A review of antibody Fv designs against a dihydroneopterin aldolase/epimerase domain-containing protein

Target sequence: MLTISGIKLYTNIGISEEERKEKREIDADVSIDADNFVDLKEVYSLIKDTVEGSAYTLIEDVAKRLLSVLVDVYKPNTLTVKVRKPNPPIGGRVDYIECELVYRGDTKTPNL

Starting Fv (each chain numbered sequentially; H: marks heavy-chain residues, L: light-chain residues, and target residues have no prefix): VH: DVQLQESGPGLVKPSQSLSLTCTVTGYSISSVYGLNWIRQFPGNKLEWMGYILLFGVIDYNPSLKSRISITRDTSKNQFFLQLNSVTTEDTATYYCAIVVKVLEYWGQGTLVTVSA VL: DIVLTQSPTIMSVSPGEKVTLTCSASSSISNALFYWYQQKPGSSPKVWIYSTSNLASGVPARFSGSGSGTSYSLTISSMEAEDAASYFCLQSSSSSRTFGGGTKLELK

A model of the two together, with the target as the first chain:
């Protein structure tokens, strides 16, 4: 199990088009368990390219895209993606909102 | 035993749309890492056209983005290619392929000729 | 877009000889994102080597893959008749995939 925590990402995200005009900081954690060697620098670069190469409405959309790309590339046994948006506009005092997605590989499918 | 079969018209006229179906047996397409369309031109050059990933994430080859659409129907275990405004340069063998962990399964290919 | 260049277009090799096929990239590629495909006439392409150096199921041990950055190679330690085929490199990015032009490997 390899985890990269507190990844700082800058992307165009928000419900309205005006929120999406400027890049905003979001945070991510990625935990990957794969049979093959996983190079940390390469994983980090792919995470940044994946997230910062698009615009999003919701943090769930960021998490779905990131998980889908990482599963396709690394074909992991398990993958956890957490994405956080700080200072959410929800009318209360919270540090962030978070979306967590978990992928588990099909253990009944033959693995090479 | 996983099998893929491309189907659709083998002859399309210029300016019309090319539509192909990939039928998958032996594995649920809702569980694959990727659903892909690839074509091979006369002269053997291969071109990746686009995919649908887990959670329905879609990307297309930038050279095709204005005229391509890839969709799926998980209830029929099929996925589809539509290429609009074809020219004779779109004549190729079209393959569908799925990625299941480290394995890739390809169809046998179907030749589509674009000719007046 | 990343361009993959394979040269030569055709290579003729005697049985038992060592074969090295090369693929050059216009910009750096992660090893996890680099693949080789084999295609025989009348058949669809097959993944032959994934993530630069991992042999796909059923690929003979005489094959190996190596490389990093912009330079990648597929090696056959001793050419066999069944190795005659076309070989394509592929890179995968976060949003696209690109094939090289291919090298046709022929038995001399």
């Amino acid at each position: 199990m390899l985890t990269i925590s507190g990844i700082k990402l800058y992307t165009n995200i928000g419900i309205s088009e005006e929120e999406r005009k400027e890049k905003r900081e979001i945070d991510a954690d990625v935990s990957i368990d794969a049979d093959n060697f996983v190079d940390l620098k390469e994983v980090y670069s792919l995470i940044k390219d994946t997230v910062e190469g698009s615009a999003y409405t919701l943090i769930e959309d960021v998490a779905k895209r990131l998980l889908s790309v990482l599963v396709d590339v690394y074909k992991p046994n398990t993958l956890t993606v957490k994405v956080r948006k700080p200072n959410p506009p929800i009318g209360g005092r919270v540090d962030y909102i978070e979306c967590e997605l978990v992928y588990r590989g099909d253990t009944k499918t033959p693995n090479l | 035993d996983v099998q893929l079969q491309e189907s659709g018209p083998g002859l399309v006229k210029p300016s019309q749309s090319l539509s192909l179906t990939c039928t998958v047996t032996g594995y649920s397409i809702s569980s694959v890492y990727g659903l892909n369309w690839i074509r091979q031109f006369p002269g053997n050059k291969l071109e990746w056209m686009g995919y649908i990933l887990l959670f329905g994430v879609i990307d297309y080859n930038p050279s095709l983005k204005s005229r391509i659409s890839i969709t799926r129907d998980t209830s029929k275990n099929q996925f589809f290619l539509q290429l609009n405004s074809v020219t004779t340069e779109d004549t190729a063998t079209y393959y569908c392929a799925i990625v299941v962990k480290v394995l890739e399964y390809w169809g046998q290919g179907t030749l589509v000729t674009v000719s007046a | 877009d990343i361009v993959l260049t394979q040269s030569p277009t055709i290579m003729s090799v005697s049985p038992g000889e060592k074969v090295t096929l090369t693929c050059s990239a216009s910009s750096s590629i992660s090893n996890a994102l680099f693949y080789w495909y084999q295609q025989k006439p009348g058949s669809s392409p097959k993944v032959w080597i994934y993530s630069t150096s991992n042999l796909a199921s059923g690929v003979p041990a005489r094959f190996s893959g190596s490389g990093s950055g912009t330079s990648y190679s597929l090696t056959i330690s001793s050419m066999e008749a069944e190795d005659a085929a076309s070989y394509f490199c592929l890179q995968s990015s976060s949003s696209s995939r690109t094939f090289g032009g291919g090298t046709k490997l022929e038995l001399k």

All structures and binding changes described here were predicted by computation, not observed in experiments.

1. The first candidate put lysine in place of H:Leu53 (CDR-H2) and leucine in place of both L:Asn31 (CDR-L1) and L:Ser94 (CDR-L3). It ranked worse than the start, which remained the baseline. Originally, H:Leu53 lay against Ser68, Val69 and Asp72, the backbone of L:Asn31 hydrogen-bonded to Glu42, and L:Ser94 touched Asp49 and Thr50 while its backbone bonded to Arg65. The variant gave no reliable pose, so no one swap could be blamed.

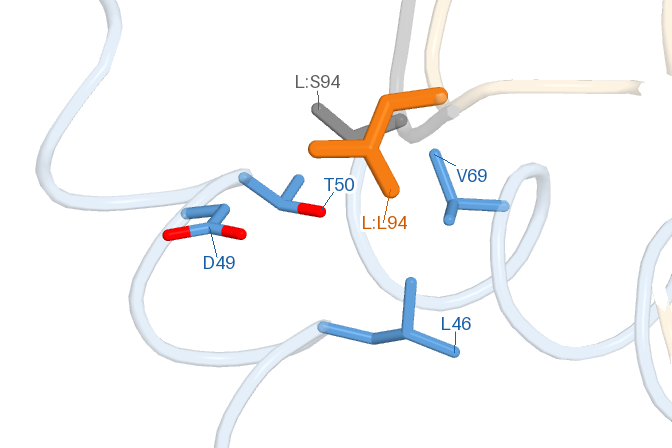
Leucine in place of L:Ser94 near Leu46, Asp49, Thr50 and Val69, with the old side chain gray, the new one orange and target residues blue. Each close-up shows one of several predicted models, with close polar atoms joined by dashes; the discussion ignores those that don't recur across predictions.

2. Histidine in place of H:Tyr27 (CDR-H1) was predicted to be harmless, though no help, and was not kept. The tyrosine had only grazed Asp106, and histidine made no lasting contact, so there was apparently little to lose.

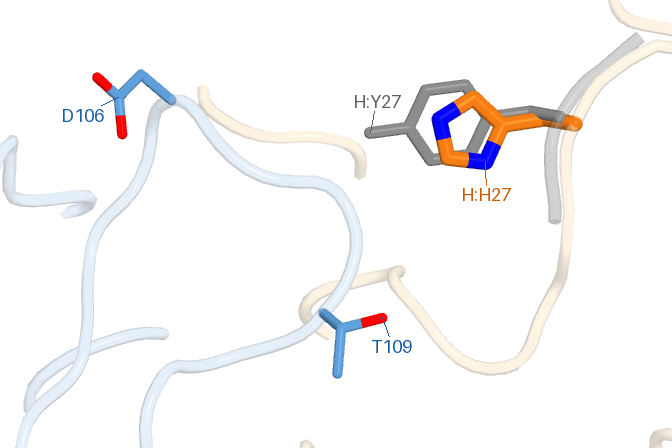
Histidine in place of H:Tyr27, with Asp106 and Thr109.

3. With leucine in place of L:Ser30 (CDR-L1), predicted binding was stronger, and this became the baseline. Serine had touched and hydrogen-bonded to Glu42. Leucine gave up the bond but spread across Glu42, Ser45 and Leu46. Covering this helical surface with a nonpolar side chain was probably worth more than a hydrogen bond that water could also supply.

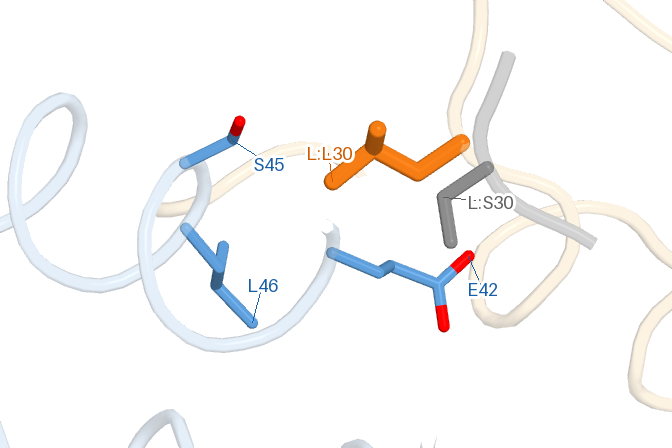
Leucine in place of L:Ser30, with Glu42, Ser45 and Leu46.

4. Serine in place of H:Leu53, leucine in place of H:Val57 (CDR-H2) and glycine in place of H:Lys101 (CDR-H3) together ranked worse. Serine traded the leucine's broad contact for a hydrogen bond to Ser68. Position 57 shifted from Arg65 and Ser68 to Lys64 and Arg65, while glycine lost the lysine's contact with Thr109 and only brushed Lys75. Backbone bonds from H:Leu54 to Ser68 and L:Ser94 to Arg65 also disappeared. Thinner packing on the helix was one plausible cause.

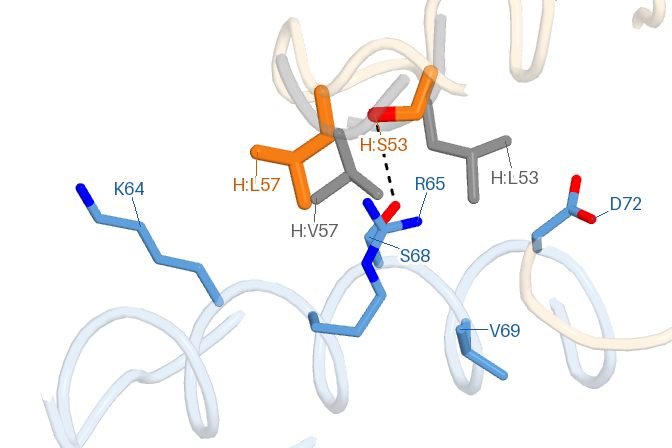
Leucine in place of H:Val57 and serine in place of H:Leu53, with Lys64, Arg65, Ser68, Val69 and Asp72.

5. Tyrosine in place of H:Leu54 (CDR-H2) weakened predicted binding. Leucine had nestled against Val71 and Tyr103, with a backbone hydrogen bond to Ser68; tyrosine kept only the Tyr103 contact. The larger ring may have fitted poorly, and gains elsewhere, H:Phe55 against Leu101 and H:Lys101 bonding to Asn77, did not compensate.

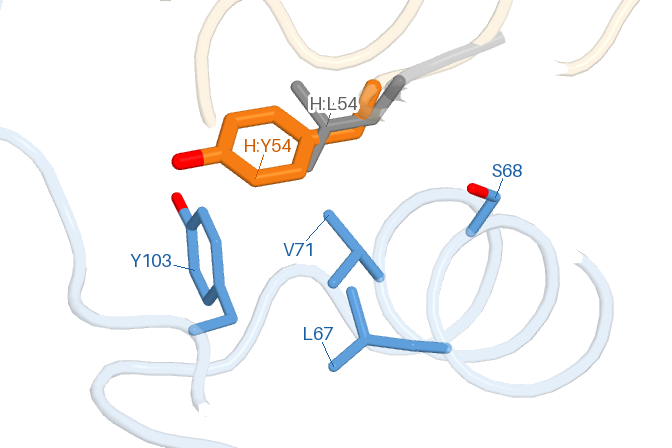
Tyrosine in place of H:Leu54, with Leu67, Ser68, Val71 and Tyr103.

6. This candidate carried histidine in place of both H:Phe55 (CDR-H2) and L:Arg97 (CDR-L3), plus tryptophan in place of H:Val57. It ranked far worse. In the baseline, H:Phe55 rested on Leu67, H:Val57 met Arg65 and Ser68, and L:Arg97 formed a salt bridge with Asp72. No trustworthy pose emerged. A more polar ring, added bulk or the loss of a positive charge could each have contributed.

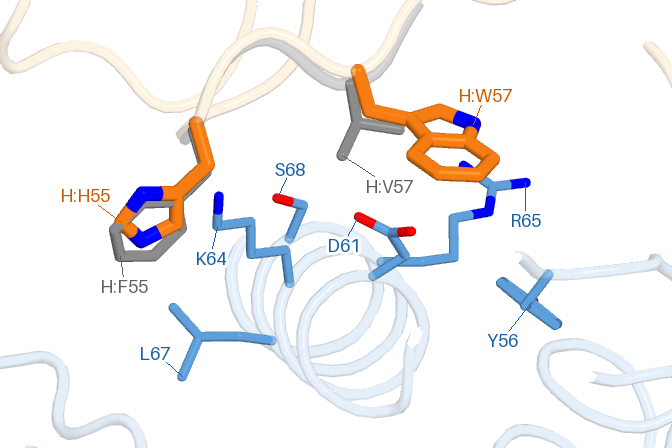
Tryptophan in place of H:Val57 and histidine in place of H:Phe55, with Asp61, Lys64, Arg65, Leu67 and Ser68.

7. Methionine in place of H:Tyr27 with threonine in place of H:Asp59 (CDR-H2) was predicted to be harmful. Tyrosine by now lay against Thr109 and Pro110, and methionine retained only Pro110. Threonine hardly reached Arg65, with which aspartate had formed a salt bridge. Since position 27 had tolerated histidine, the lost charge pair seemed the likelier cause, although it was not tested alone.

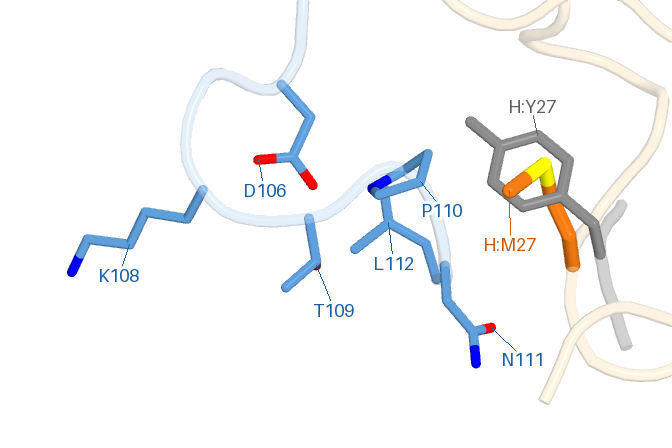
Methionine in place of H:Tyr27, with Asp106, Thr109, Pro110 and Asn111.

8. Glutamine in place of H:Leu53 left predicted binding far weaker. It stayed against Ser68 but lost Val69 and Asp72. The light chain's contacts rearranged too: L:Leu30 and L:Asn31 let go of Glu42, and L:Ala32 moved from Tyr74 to Glu42. Together with the lysine and serine candidates, this suggested that a nonpolar side chain here helped seat the whole Fv.

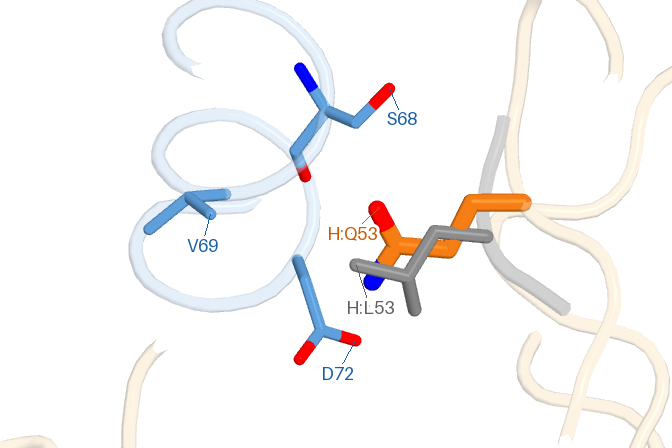
Glutamine in place of H:Leu53, with Ser68, Val69 and Asp72.

9. Aspartate in place of both L:Tyr35 (CDR-L1) and L:Asn54 (CDR-L2), with arginine in place of L:Ser94, ranked far worse. The first two had only skimmed Lys75 and Asn36, respectively, while the serine touched Thr50 and bonded through its backbone to Arg65. The variant could not be placed with confidence. Arginine may have been crowded or repelled near Arg65, but the aspartates could also have been responsible.

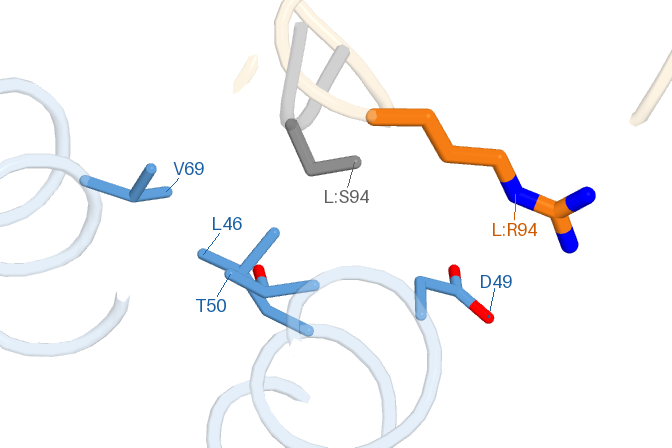
Arginine in place of L:Ser94, laid onto the baseline's pose, with Leu46, Asp49, Thr50 and Val69.

10. Predicted binding was weaker with phenylalanine in place of L:Leu33 (CDR-L1). The ring kept the leucine's contact with Val73 and added Leu46, so the contacts did not explain the result.

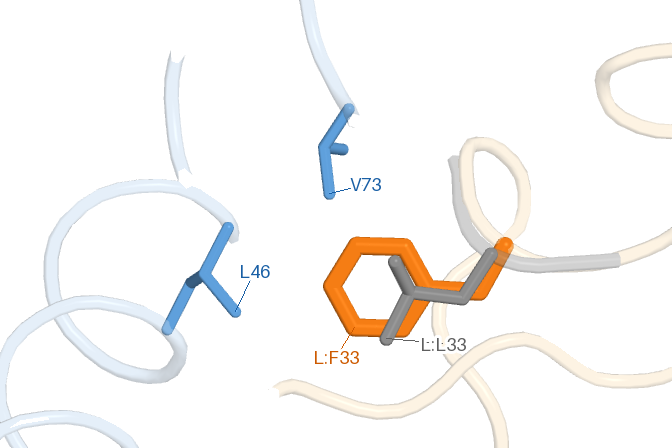
Phenylalanine in place of L:Leu33, with Leu46 and Val73.

11. Arginine in place of L:Asn31 came with leucine in place of L:Ser92 and asparagine in place of L:Ser95, both in CDR-L3. The candidate ranked better, and all three swaps entered the baseline. Arginine preserved the backbone bond to Glu42, leucine brushed Asp72 and Val73 where serine had made no stable contact, and position 95 still just grazed Arg65. Nearby, L:Leu33 gained Leu46 and L:Tyr35 hydrogen-bonded to Lys75. The light chain may have settled more closely, but no single swap could be credited.

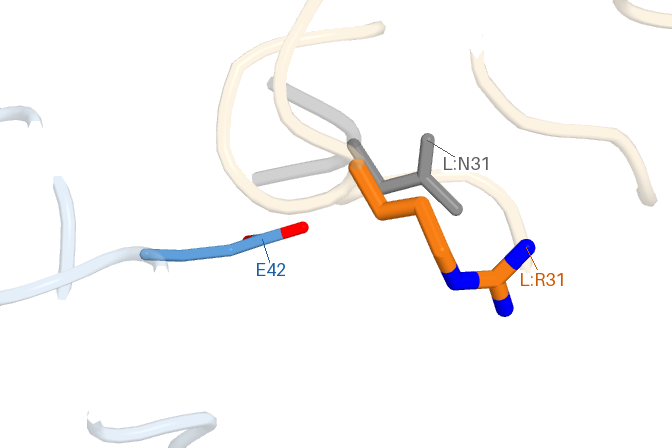
Arginine in place of L:Asn31, with Glu42.

12. Proline in place of H:Tyr33 (CDR-H1), histidine in place of L:Tyr50 (framework) and glycine in place of L:Ser94 left predicted binding about level, and the baseline stood. H:Tyr33 had touched Val71, Asp72, Lys75 and Tyr103, hydrogen-bonding to the last; proline kept only Val71. Histidine lost the hydrogen bond to Asn36, and glycine shed the serine's contacts. H:Val99 took over from H:Val102 against Lys75, but that hardly explained why so many losses cost so little.

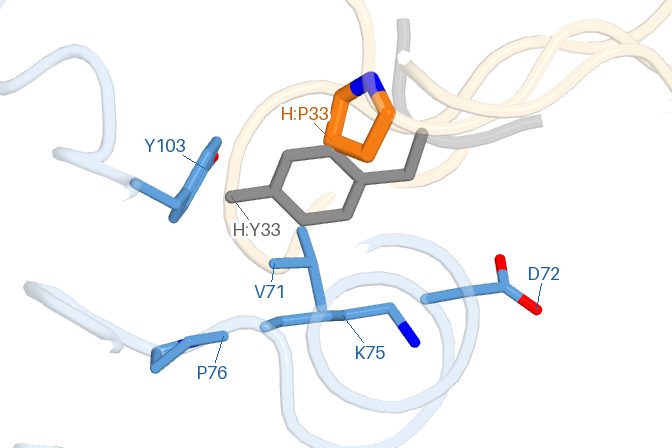
Proline in place of H:Tyr33, with Val71, Asp72, Lys75, Pro76 and Tyr103.

13. Phenylalanine in place of L:Leu33, now on the newer baseline, ranked worse. Leucine already reached both Leu46 and Val73, so the ring added no partner, while L:Leu30 lost Ser45 and L:Tyr50 lost its bond to Asn36. Both results at this position were consistent with a site better shaped for leucine than for a rigid ring.

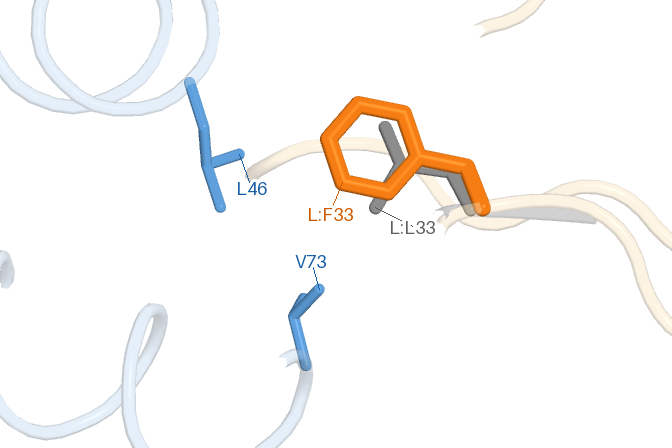
Phenylalanine in place of L:Leu33, with Leu46 and Val73.

14. Phenylalanine in place of L:Leu30 made no real difference to predicted binding and was not adopted. Both side chains covered Glu42 and Ser45, although with the ring L:Leu33 lost Leu46 and L:Tyr50 lost its bond to Asn36. This spot seemed to welcome nonpolar cover without rewarding extra size.

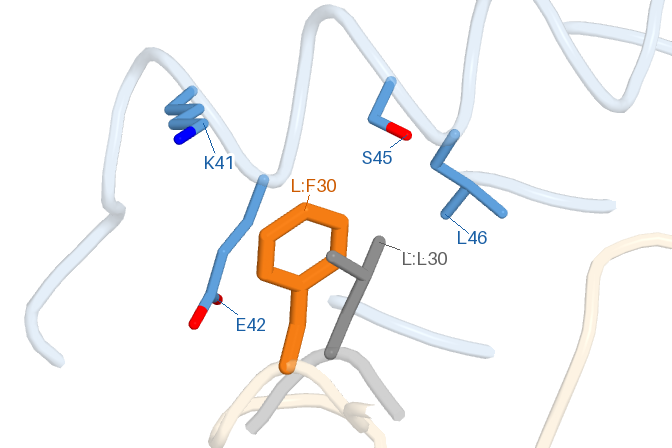
Phenylalanine in place of L:Leu30, with Lys41, Glu42, Ser45 and Leu46.

15. Serine in place of H:Gly34 (CDR-H1) with lysine in place of H:Leu103 (CDR-H3) was predicted to be helpful, and both were carried forward. Serine hydrogen-bonded to Asp72, where glycine had offered no lasting contact. Lysine lay against the terminal Leu112, whereas leucine had only skimmed Pro110 and Asn111. H:Tyr105 also reached Leu112, while H:Val102 left Lys75. The new hydroxyl, the closer contact with the target's tail, or both may have accounted for the gain.

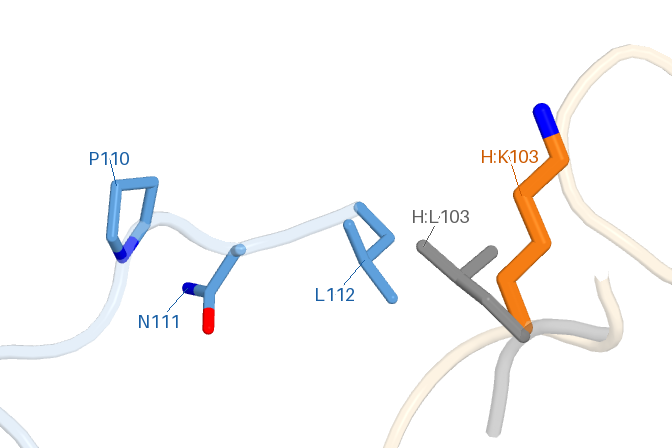
Lysine in place of H:Leu103, with Pro110, Asn111 and Leu112.

16. Three CDR-H3 swaps, isoleucine in place of H:Val100, glycine in place of H:Lys101 and phenylalanine in place of H:Lys103, weakened predicted binding. Position 100 moved from Leu112 to Pro110, and position 103 stayed on Leu112. Glycine made a backbone bond to Lys75 but forfeited the lysine's salt bridge with Asp35 and hydrogen bond to Asn77. That was a plausible cost, though contacts of H:Phe55, L:Tyr35 and L:Ser94 were also lost.

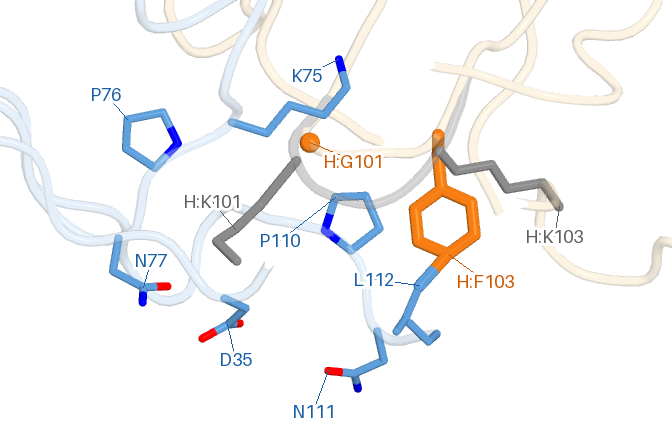
Glycine in place of H:Lys101 and phenylalanine in place of H:Lys103, with Asp35, Lys75, Asn77, Pro110 and Leu112.

17. Arginine in place of H:Val32 (CDR-H1) ranked worse. Valine had no regular partner on the target. Arginine hydrogen-bonded to the backbone of Arg104, but neighboring H:Tyr33 came away from Val71, Asp72 and Lys75. The long side chain may have shifted the loop, although candidate 12 had absorbed similar losses, leaving the cause uncertain.

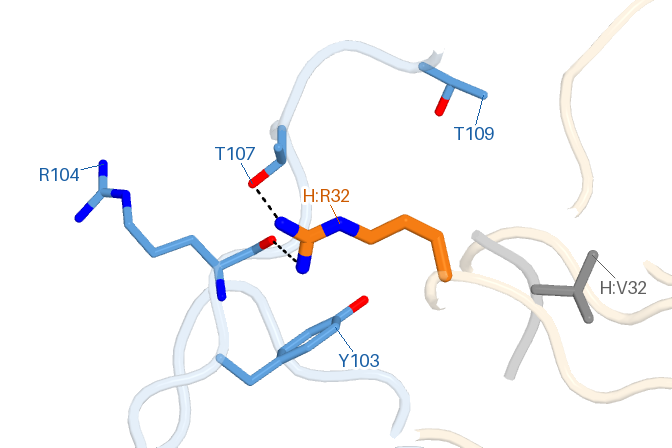
Arginine in place of H:Val32, with Tyr103, Arg104, Thr107 and Thr109.

Candidate 15 was the best overall, with a confidently modelled interface and far stronger predicted binding than the start. It carried L:Leu30, L:Arg31, L:Leu92, L:Asn95, H:Ser34 and H:Lys103.

Final sequence: VH: DVQLQESGPGLVKPSQSLSLTCTVTGYSISSVYSLNWIRQFPGNKLEWMGYILLFGVIDYNPSLKSRISITRDTSKNQFFLQLNSVTTEDTATYYCAIVVKVKEYWGQGTLVTVSA VL: DIVLTQSPTIMSVSPGEKVTLTCSASSSILRALFYWYQQKPGSSPKVWIYSTSNLASGVPARFSGSGSGTSYSLTISSMEAEDAASYFCLQLSSNSRTFGGGTKLELK

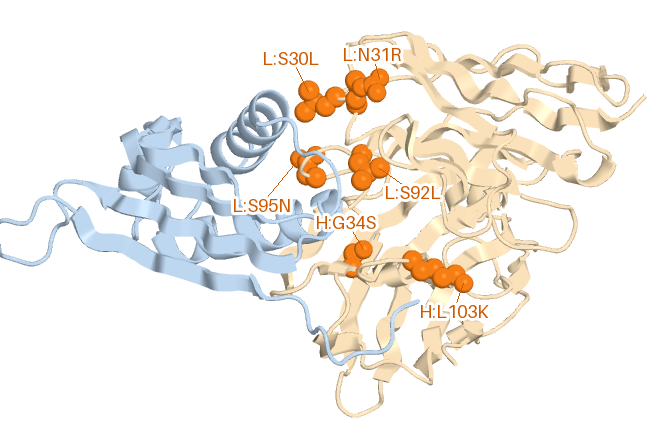
The whole final complex, with the target pale blue, the binder pale orange and side chains that differ from the start as orange spheres.

The predictions favored leucine-sized nonpolar side chains on the target's helices: H:Leu53 against Ser68, Val69 and Asp72, L:Leu30 over Glu42 and Ser45, and L:Leu33 against Leu46 and Val73, with H:Leu54 beside Tyr103. These preferences had the support of single swaps. On the weaker evidence of combined swaps, they also favored H:Phe55 against Leu67, a small hydrogen-bond donor at H:34 for Asp72, and complementary charges: H:Asp59 for Arg65, L:Arg97 for Asp72 and H:Lys101 for Asp35. H:Tyr33 made broad contact but appeared replaceable in one combination.

The predictions disfavored polar residues at H:53, the aromatic rings tried at H:54 and L:33, arginine at H:32 and, less certainly, large side chains at L:94. An added contact did not by itself make a candidate rank better.